# Editing a nanobody against a thioredoxin-dependent peroxiredoxin

The target is a thioredoxin-dependent peroxiredoxin from Verrucomicrobiota.

Target sequence: MKLPRLLALMSILSLLTGLARAEALKVGAAAPVVTAIADNGKPLNLGDVYKNNAYTLVWFYPKALTGGCTKQGCSLRDAAADLKKHGVAVVGVSNDTVELQKKFKDTNNFPFPLLADTDKKVVKAFGQNGVAFPSREAYLIDRSGKVVYHDERQTDKQAEKVLAFLASKKS

Starting nanobody, numbered sequentially rather than by an antibody scheme: EVQLVESGGGLVQPGGSLTLSCAASGFTFSTFTMAWYRQAPGKKRELVAYIDTGGSTDYMKSVKGRFTISRDNAKNSVYLQMNSLRAEDTAVYYCAAFNDQTNSDYWGQGTLVTVSS

The predicted pose of the binder on its target:
Amino acid sequence: MKLPRLLALMSILSLLTGLARAEALKVGAAAPVVTAIADNGKPLNLGDVYKNNAYTLVWFYPKALTGGCTKQGCSLRDAAADLKKHGVAVVGVSNDTVELQKKFKDTNNFPFPLLADTDKKVVKAFGQNGVAFPSREAYLIDRSGKVVYHDERQTDKQAEKVLAFLASKKS
Amino acid sequence: EVQLVESGGGLVQPGGSLTLSCAASGFTFSTFTMAWYRQAPGKKRELVAYIDTGGSTDYMKSVKGRFTISRDNAKNSVYLQMNSLRAEDTAVYYCAAFNDQTNSDYWGQGTLVTVSS
């Protein structure tokens, strides 16, 4: 029992360290400042997007041109006017190529940029160390670059949730 | 007026090196992501490298480890050090500047790099 207590303490410390890494982008944390190539073949700096908008909604999706990801993106597109009225810029992220992101955007008339995160730089900076594909999470980030809202489970009601959150913060 | 003026292009042997420079004027240089693009005859213009406002860089796969992008905000200049040049690096190289706030895209006239024995 005495030796397991010392090993248990070391194990608890490792778990806490692991939990801290897994929750690096909690509400209140600084959002990553990274640059990635958008669907138009141009670099887009997320830090500049944060500074230039009241809020930035960064949404992740596993794969362009799939049913679930299309439904998610179309939900955000259909709410784009309301999001813009609240000063929300939208940026999509997956590890698809520039060509596939452009096709995804054009096919669905998305009014927002899609980042081609082929080297997983953006997803890793946001704490997603997924092997193959980004998880369906979304982050709302304020002008100072702070995460103010996090949707850990993607739904086609993402814009509705964001707008409800902003309404609760007093316009 | 906005200007991006490239220099340093020329003829070089395979395995050689060149440094491209781009002098910028007419805008607040430090607020722009700077990039180098290239276009070979009959091909689409492609991104070679960029350096963002925080100094973070990225490169196309075929040039990674051989090319280095850098910027000097005091001199309003961006550079591309090109080492171990190959025939497939032959292209017109363009300096570009992007600001995501204003949707501003600025392009230089280009400088020719020819890699030939």

All structures and binding effects here are computed estimates that only experiments could confirm.

## 1. Tyr50→Ser

Q: How does Tyr50→Ser affect the bound state?

A: It is predicted to be strongly destabilised relative to the start. The binder's Tyr50, in CDR2, rests against the target's Thr35, Ile37 and Pro43, and hydrogen-bonds to Lys121 and the Thr35 backbone. Serine is probably too small to cover this patch, and the variant has no reliable binding pose. The start remains the running best.

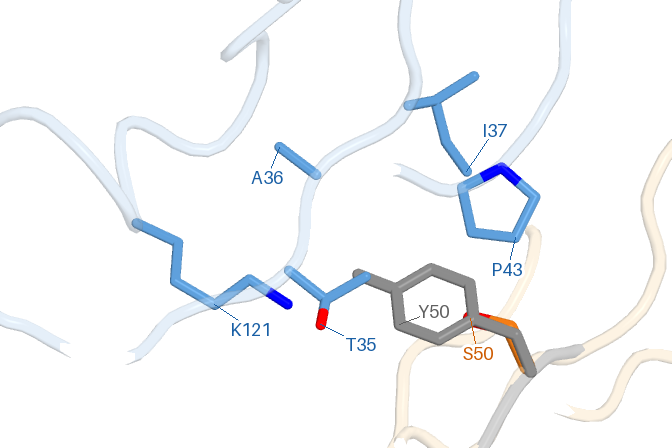
Tyr50→Ser overlaid on the earlier pose, with the old side chain gray, the new one orange, and target residues including Thr35, Ile37 and Pro43 blue. Throughout, dashed lines are the polar contacts of just the one model drawn; a bond that most other predictions lack is treated as absent in the text.

## 2. Thr33→Phe

Q: What is the verdict on Thr33→Phe?

A: Highly detrimental, by prediction. The binder's Thr33, in CDR1, sits against the target's Pro43. With phenylalanine there, the nanobody cannot be placed with confidence, perhaps because the ring crowds a space that suits a small residue. Threonine stays.

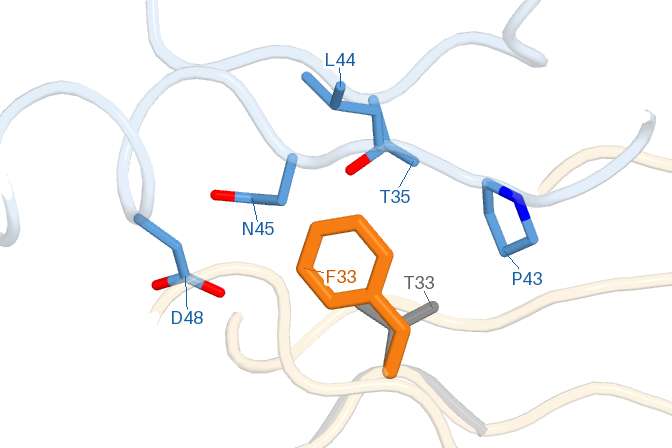
Thr33→Phe superimposed on the earlier pose, near target Pro43, Leu44 and Asn45.

## 3. Tyr50→Gln

Q: What is expected of Tyr50→Gln relative to the running best?

A: Binding is likely much impaired. Glutamine can form hydrogen bonds, but it has no broad ring to lay against the target's Ile37 and Pro43. No dependable pose emerges, which suggests that a polar group alone cannot replace tyrosine. The edit is dropped.

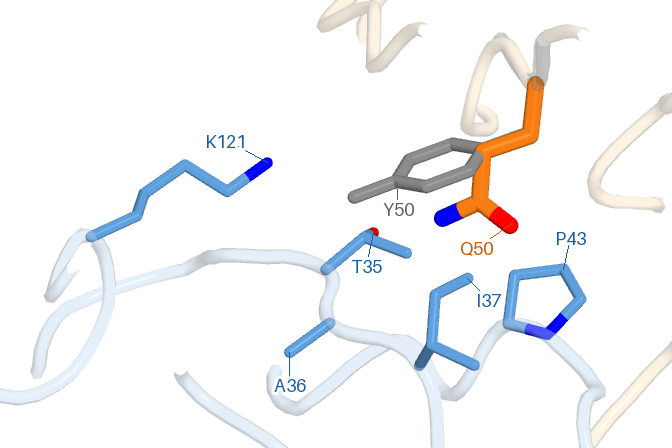
Tyr50→Gln placed on the earlier pose, beside target Thr35, Ile37 and Pro43.

## 4. Asp105→Tyr

Q: Is Asp105→Tyr good or bad for binding?

A: Very bad, as modelled. The binder's Asp105, in CDR3, lies against the target's Lys42 and forms a salt bridge with it. Tyrosine removes the negative charge and adds bulk, and either could explain why the binding pose becomes uncertain. The running best is unchanged.

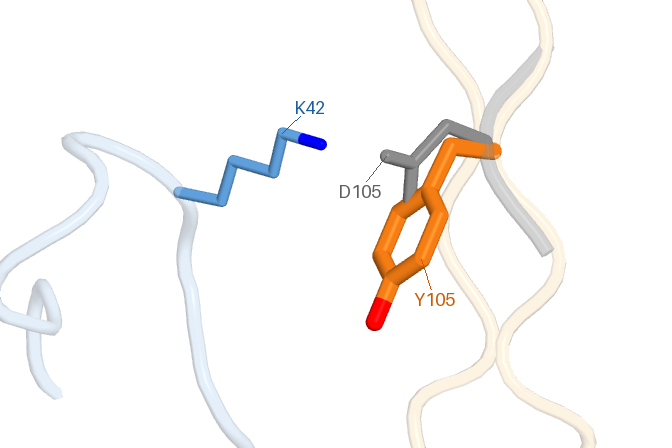
Asp105→Tyr overlaid on the earlier pose, next to target Lys42.

## 5. Tyr50→Glu

Q: What does Tyr50→Glu do to the bound state?

A: The computed bound state is greatly destabilised. Glutamate removes the binder's ring and would bring a charge toward the target's nonpolar Ile37 and Pro43. Any attraction to nearby Lys121 apparently fails to compensate, and no convincing pose is found. Tyrosine stays.

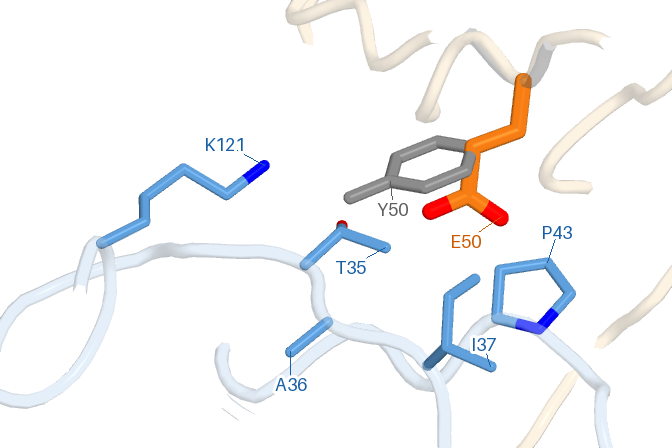
Tyr50→Glu superimposed on the earlier pose, with target Ile37, Pro43 and Lys121.

## 6. Asp52→Asn

Q: Verdict on Asp52→Asn?

A: Strongly detrimental to predicted binding. The binder's Asp52, in CDR2, touches the target's Thr35 and hydrogen-bonds to both Thr35 and Asn45. Asparagine is nearly the same size, yet leaves the pose unresolved. The site may need the charged carboxylate, with both oxygens able to accept hydrogen bonds. The edit is set aside.

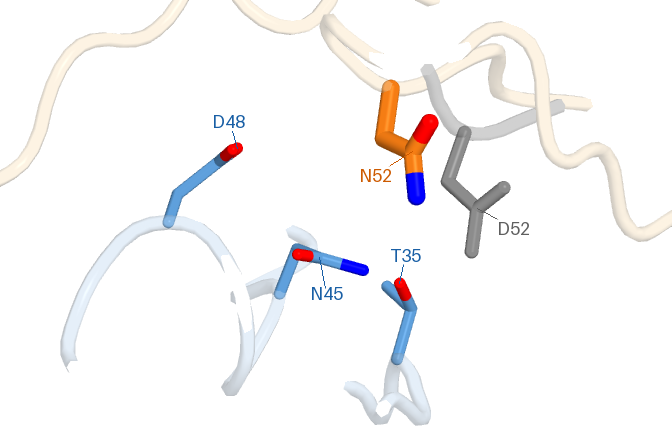
Asp52→Asn with target Thr35, Asn45 and Asp48.

## 7. Tyr50→Ile

Q: How is Tyr50→Ile expected to compare with the running best?

A: It is likely to bind far less well. Isoleucine is hydrophobic, but it is shorter than tyrosine, branched, and lacks a hydroxyl for the target's Thr35 backbone. The variant has no trustworthy pose and is discarded, so a greasy side chain alone seems insufficient.

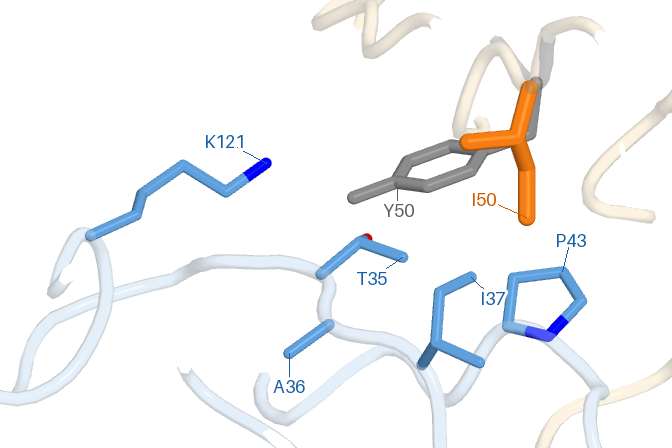
Tyr50→Ile placed on the earlier pose, near target Thr35, Ile37 and Pro43.

## 8. Asp52→Leu

Q: Good or bad for binding: Asp52→Leu?

A: Very bad, according to the prediction. Leucine branches much as aspartate does, but its side chain cannot hydrogen-bond to the target's Thr35 or Asn45. Leaving those polar groups without a partner may be why no clear binding arrangement appears. The start is still the running best.

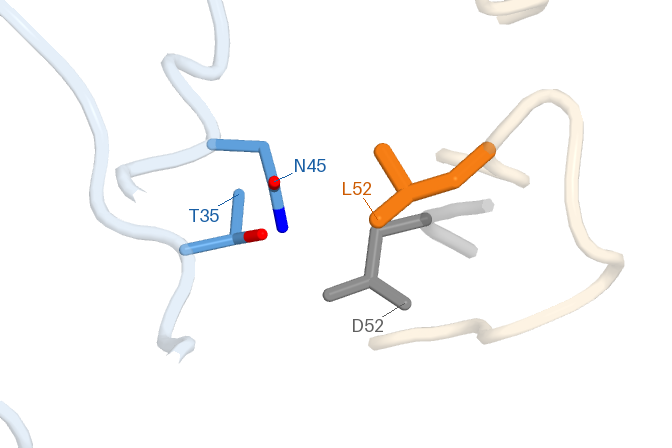
Asp52→Leu beside target Thr35 and Asn45.

## 9. Asp58→Asn

Q: How would you characterise the impact of Asp58→Asn on the bound state?

A: It is predicted to be stabilised. The binder's Asp58, in CDR2, forms a salt bridge with the target's Lys121 but also sits near the negative Asp119. Asparagine gives up the bridge and hydrogen-bonds to Asp119, while the binder's Tyr50 loses its bond to Lys121. Relief from charge repulsion plausibly outweighs both losses. This variant becomes the running best.

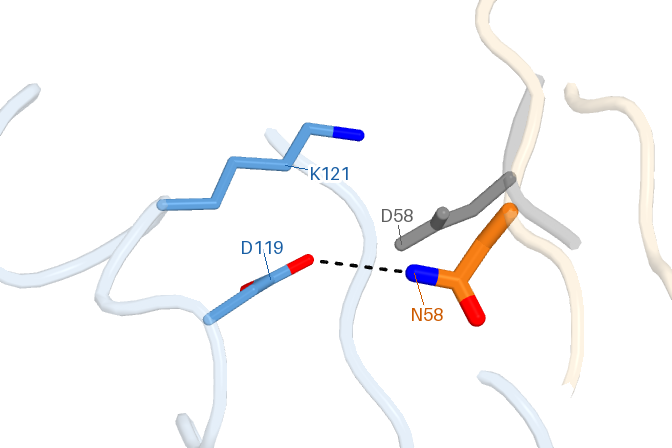
Asp58→Asn with target Asp119 and Lys121.

## 10. Asp52→Glu

Q: What is the verdict on Asp52→Glu?

A: Severely detrimental in the computed comparison. In the running best, the binder's Asp52 touches and hydrogen-bonds to the target's Thr35. Glutamate keeps the charge but reaches one carbon farther, and the pose becomes unreliable. Length appears to matter here as well as charge, and aspartate stays.

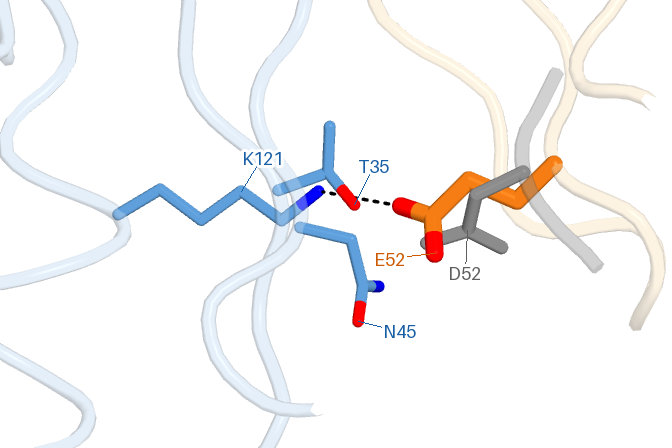
Asp52→Glu near target Thr35, Asn45 and Lys121.

## 11. Asp105→Glu

Q: What binding outcome is expected for Asp105→Glu?

A: Likely improved over the running best. There, the binder's Asp105 meets the target's Lys42 only through a salt bridge. Glutamate keeps that bridge and also lies against the lysine, so its extra length probably gives a closer fit. The edit is carried forward alongside Asn58.

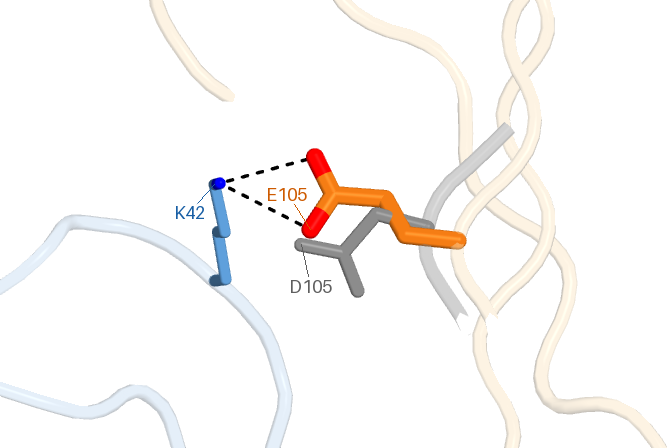
Asp105→Glu next to target Lys42.

## 12. Gln101→Ala

Q: Is Gln101→Ala good or bad for binding?

A: Good, as predicted by the modelling. The binder's Gln101, in CDR3, leans on the target's Asp48 and Lys51, and its backbone hydrogen-bonds to the target's Asn52. Alanine keeps the packing but loses that bond, so the contacts do not explain the gain. There may be less cost in holding a small side chain still. Ala101 joins the running best.

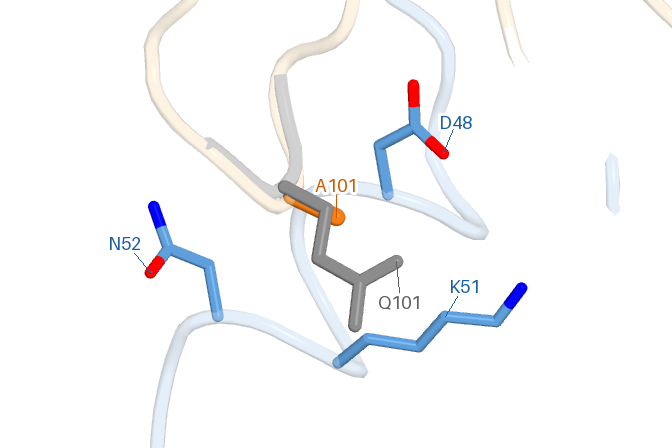
Gln101→Ala with target Asp48, Lys51 and Asn52.

## 13. Asn58→Ser

Q: How does Asn58→Ser affect the bound state?

A: Its predicted stability is essentially unaltered. In the running best, the binder's Asn58 only grazes the target's Ile37 and Asp119, and serine makes no lasting contact. This suggests that the earlier gain here comes from removing a charge more than from adding a hydrogen bond. Asn58 is retained.

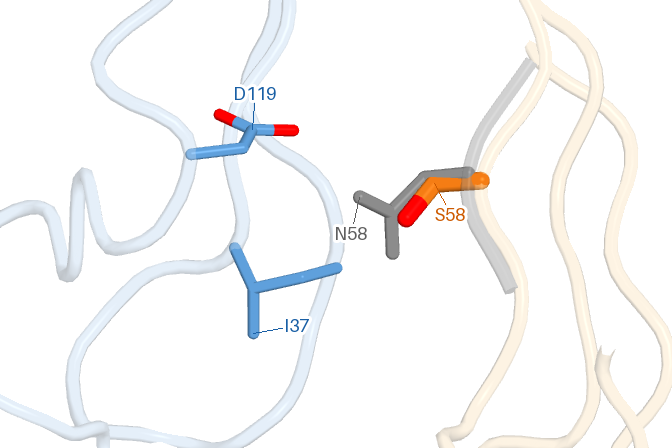
Asn58→Ser near target Ile37 and Asp119.

## 14. Tyr50→Lys

Q: Verdict on Tyr50→Lys?

A: Highly detrimental to modelled binding. The binder's Tyr50 still covers the target's Thr35, Ile37 and Pro43 and bonds to the Thr35 backbone. Flexible, charged lysine yields no credible pose, presumably because it too cannot reproduce the flat ring and its hydroxyl. The edit is not kept.

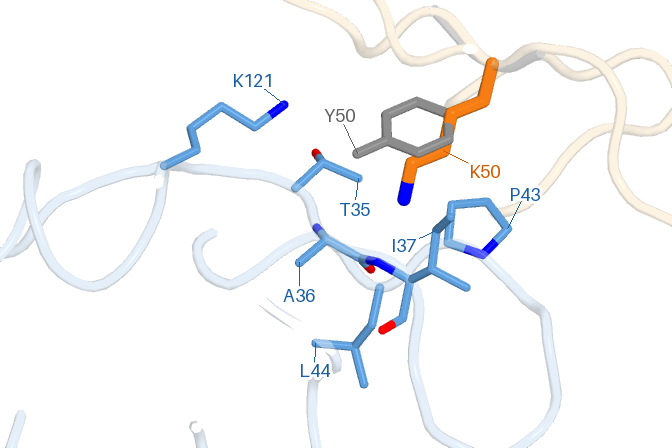
Tyr50→Lys overlaid on the earlier pose, with target Thr35, Ile37, Pro43 and Lys121.

## 15. Asp100→Ala

Q: What is expected of Asp100→Ala relative to the running best?

A: Binding is likely improved. The binder's Asp100, in CDR3, touches the target's Leu44 and bonds to the Asn45 backbone, but also presses against the similarly charged Asp48. Alanine sheds these contacts while keeping its own backbone hydrogen bonds to the target's Asp48 and Asn52. Ending the repulsion seems worth more than the contacts lost, and the edit is kept.

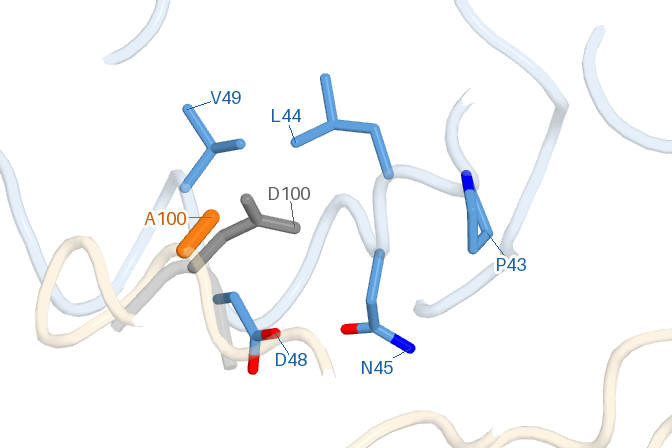
Asp100→Ala beside target Leu44, Asn45 and Asp48.

## What this target wants from a binder

The best design overall carries Asp58→Asn/Asp100→Ala/Gln101→Ala/Asp105→Glu. It is predicted to bind far better than the start, with a confidently modelled interface.

Final sequence: EVQLVESGGGLVQPGGSLTLSCAASGFTFSTFTMAWYRQAPGKKRELVAYIDTGGSTNYMKSVKGRFTISRDNAKNSVYLQMNSLRAEDTAVYYCAAFNAATNSEYWGQGTLVTVSS

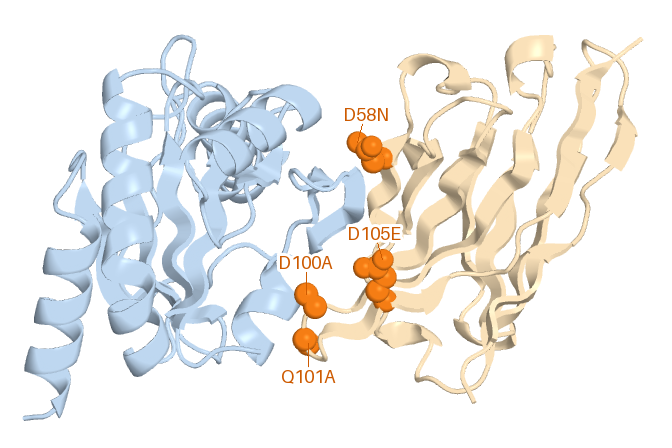
The whole final complex, with the target pale blue, the binder pale orange, and side chains that differ from the start as orange spheres.

The predictions favor preserving the binder residues that meet the target's strands. Position 50 prefers tyrosine, which covers the target's Thr35, Ile37 and Pro43, over every replacement tried, though none of those is aromatic. Position 52 prefers aspartate's short carboxylate beside the target's Thr35, and position 105 an acid, ideally glutamate, opposite the target's Lys42. The binder's Tyr37, Leu47, Thr57, Phe98 and Asn103 also make contacts, but no variant tests them.

Near the target's acidic residues, the predictions favor neutral binder side chains: asparagine or serine at 58, near Asp119, and alanine at 100 and 101, near Asp48. They argue against acids at binder positions 58 and 100, bulky rings at 33 and 105, and giving up Tyr50 or Asp52.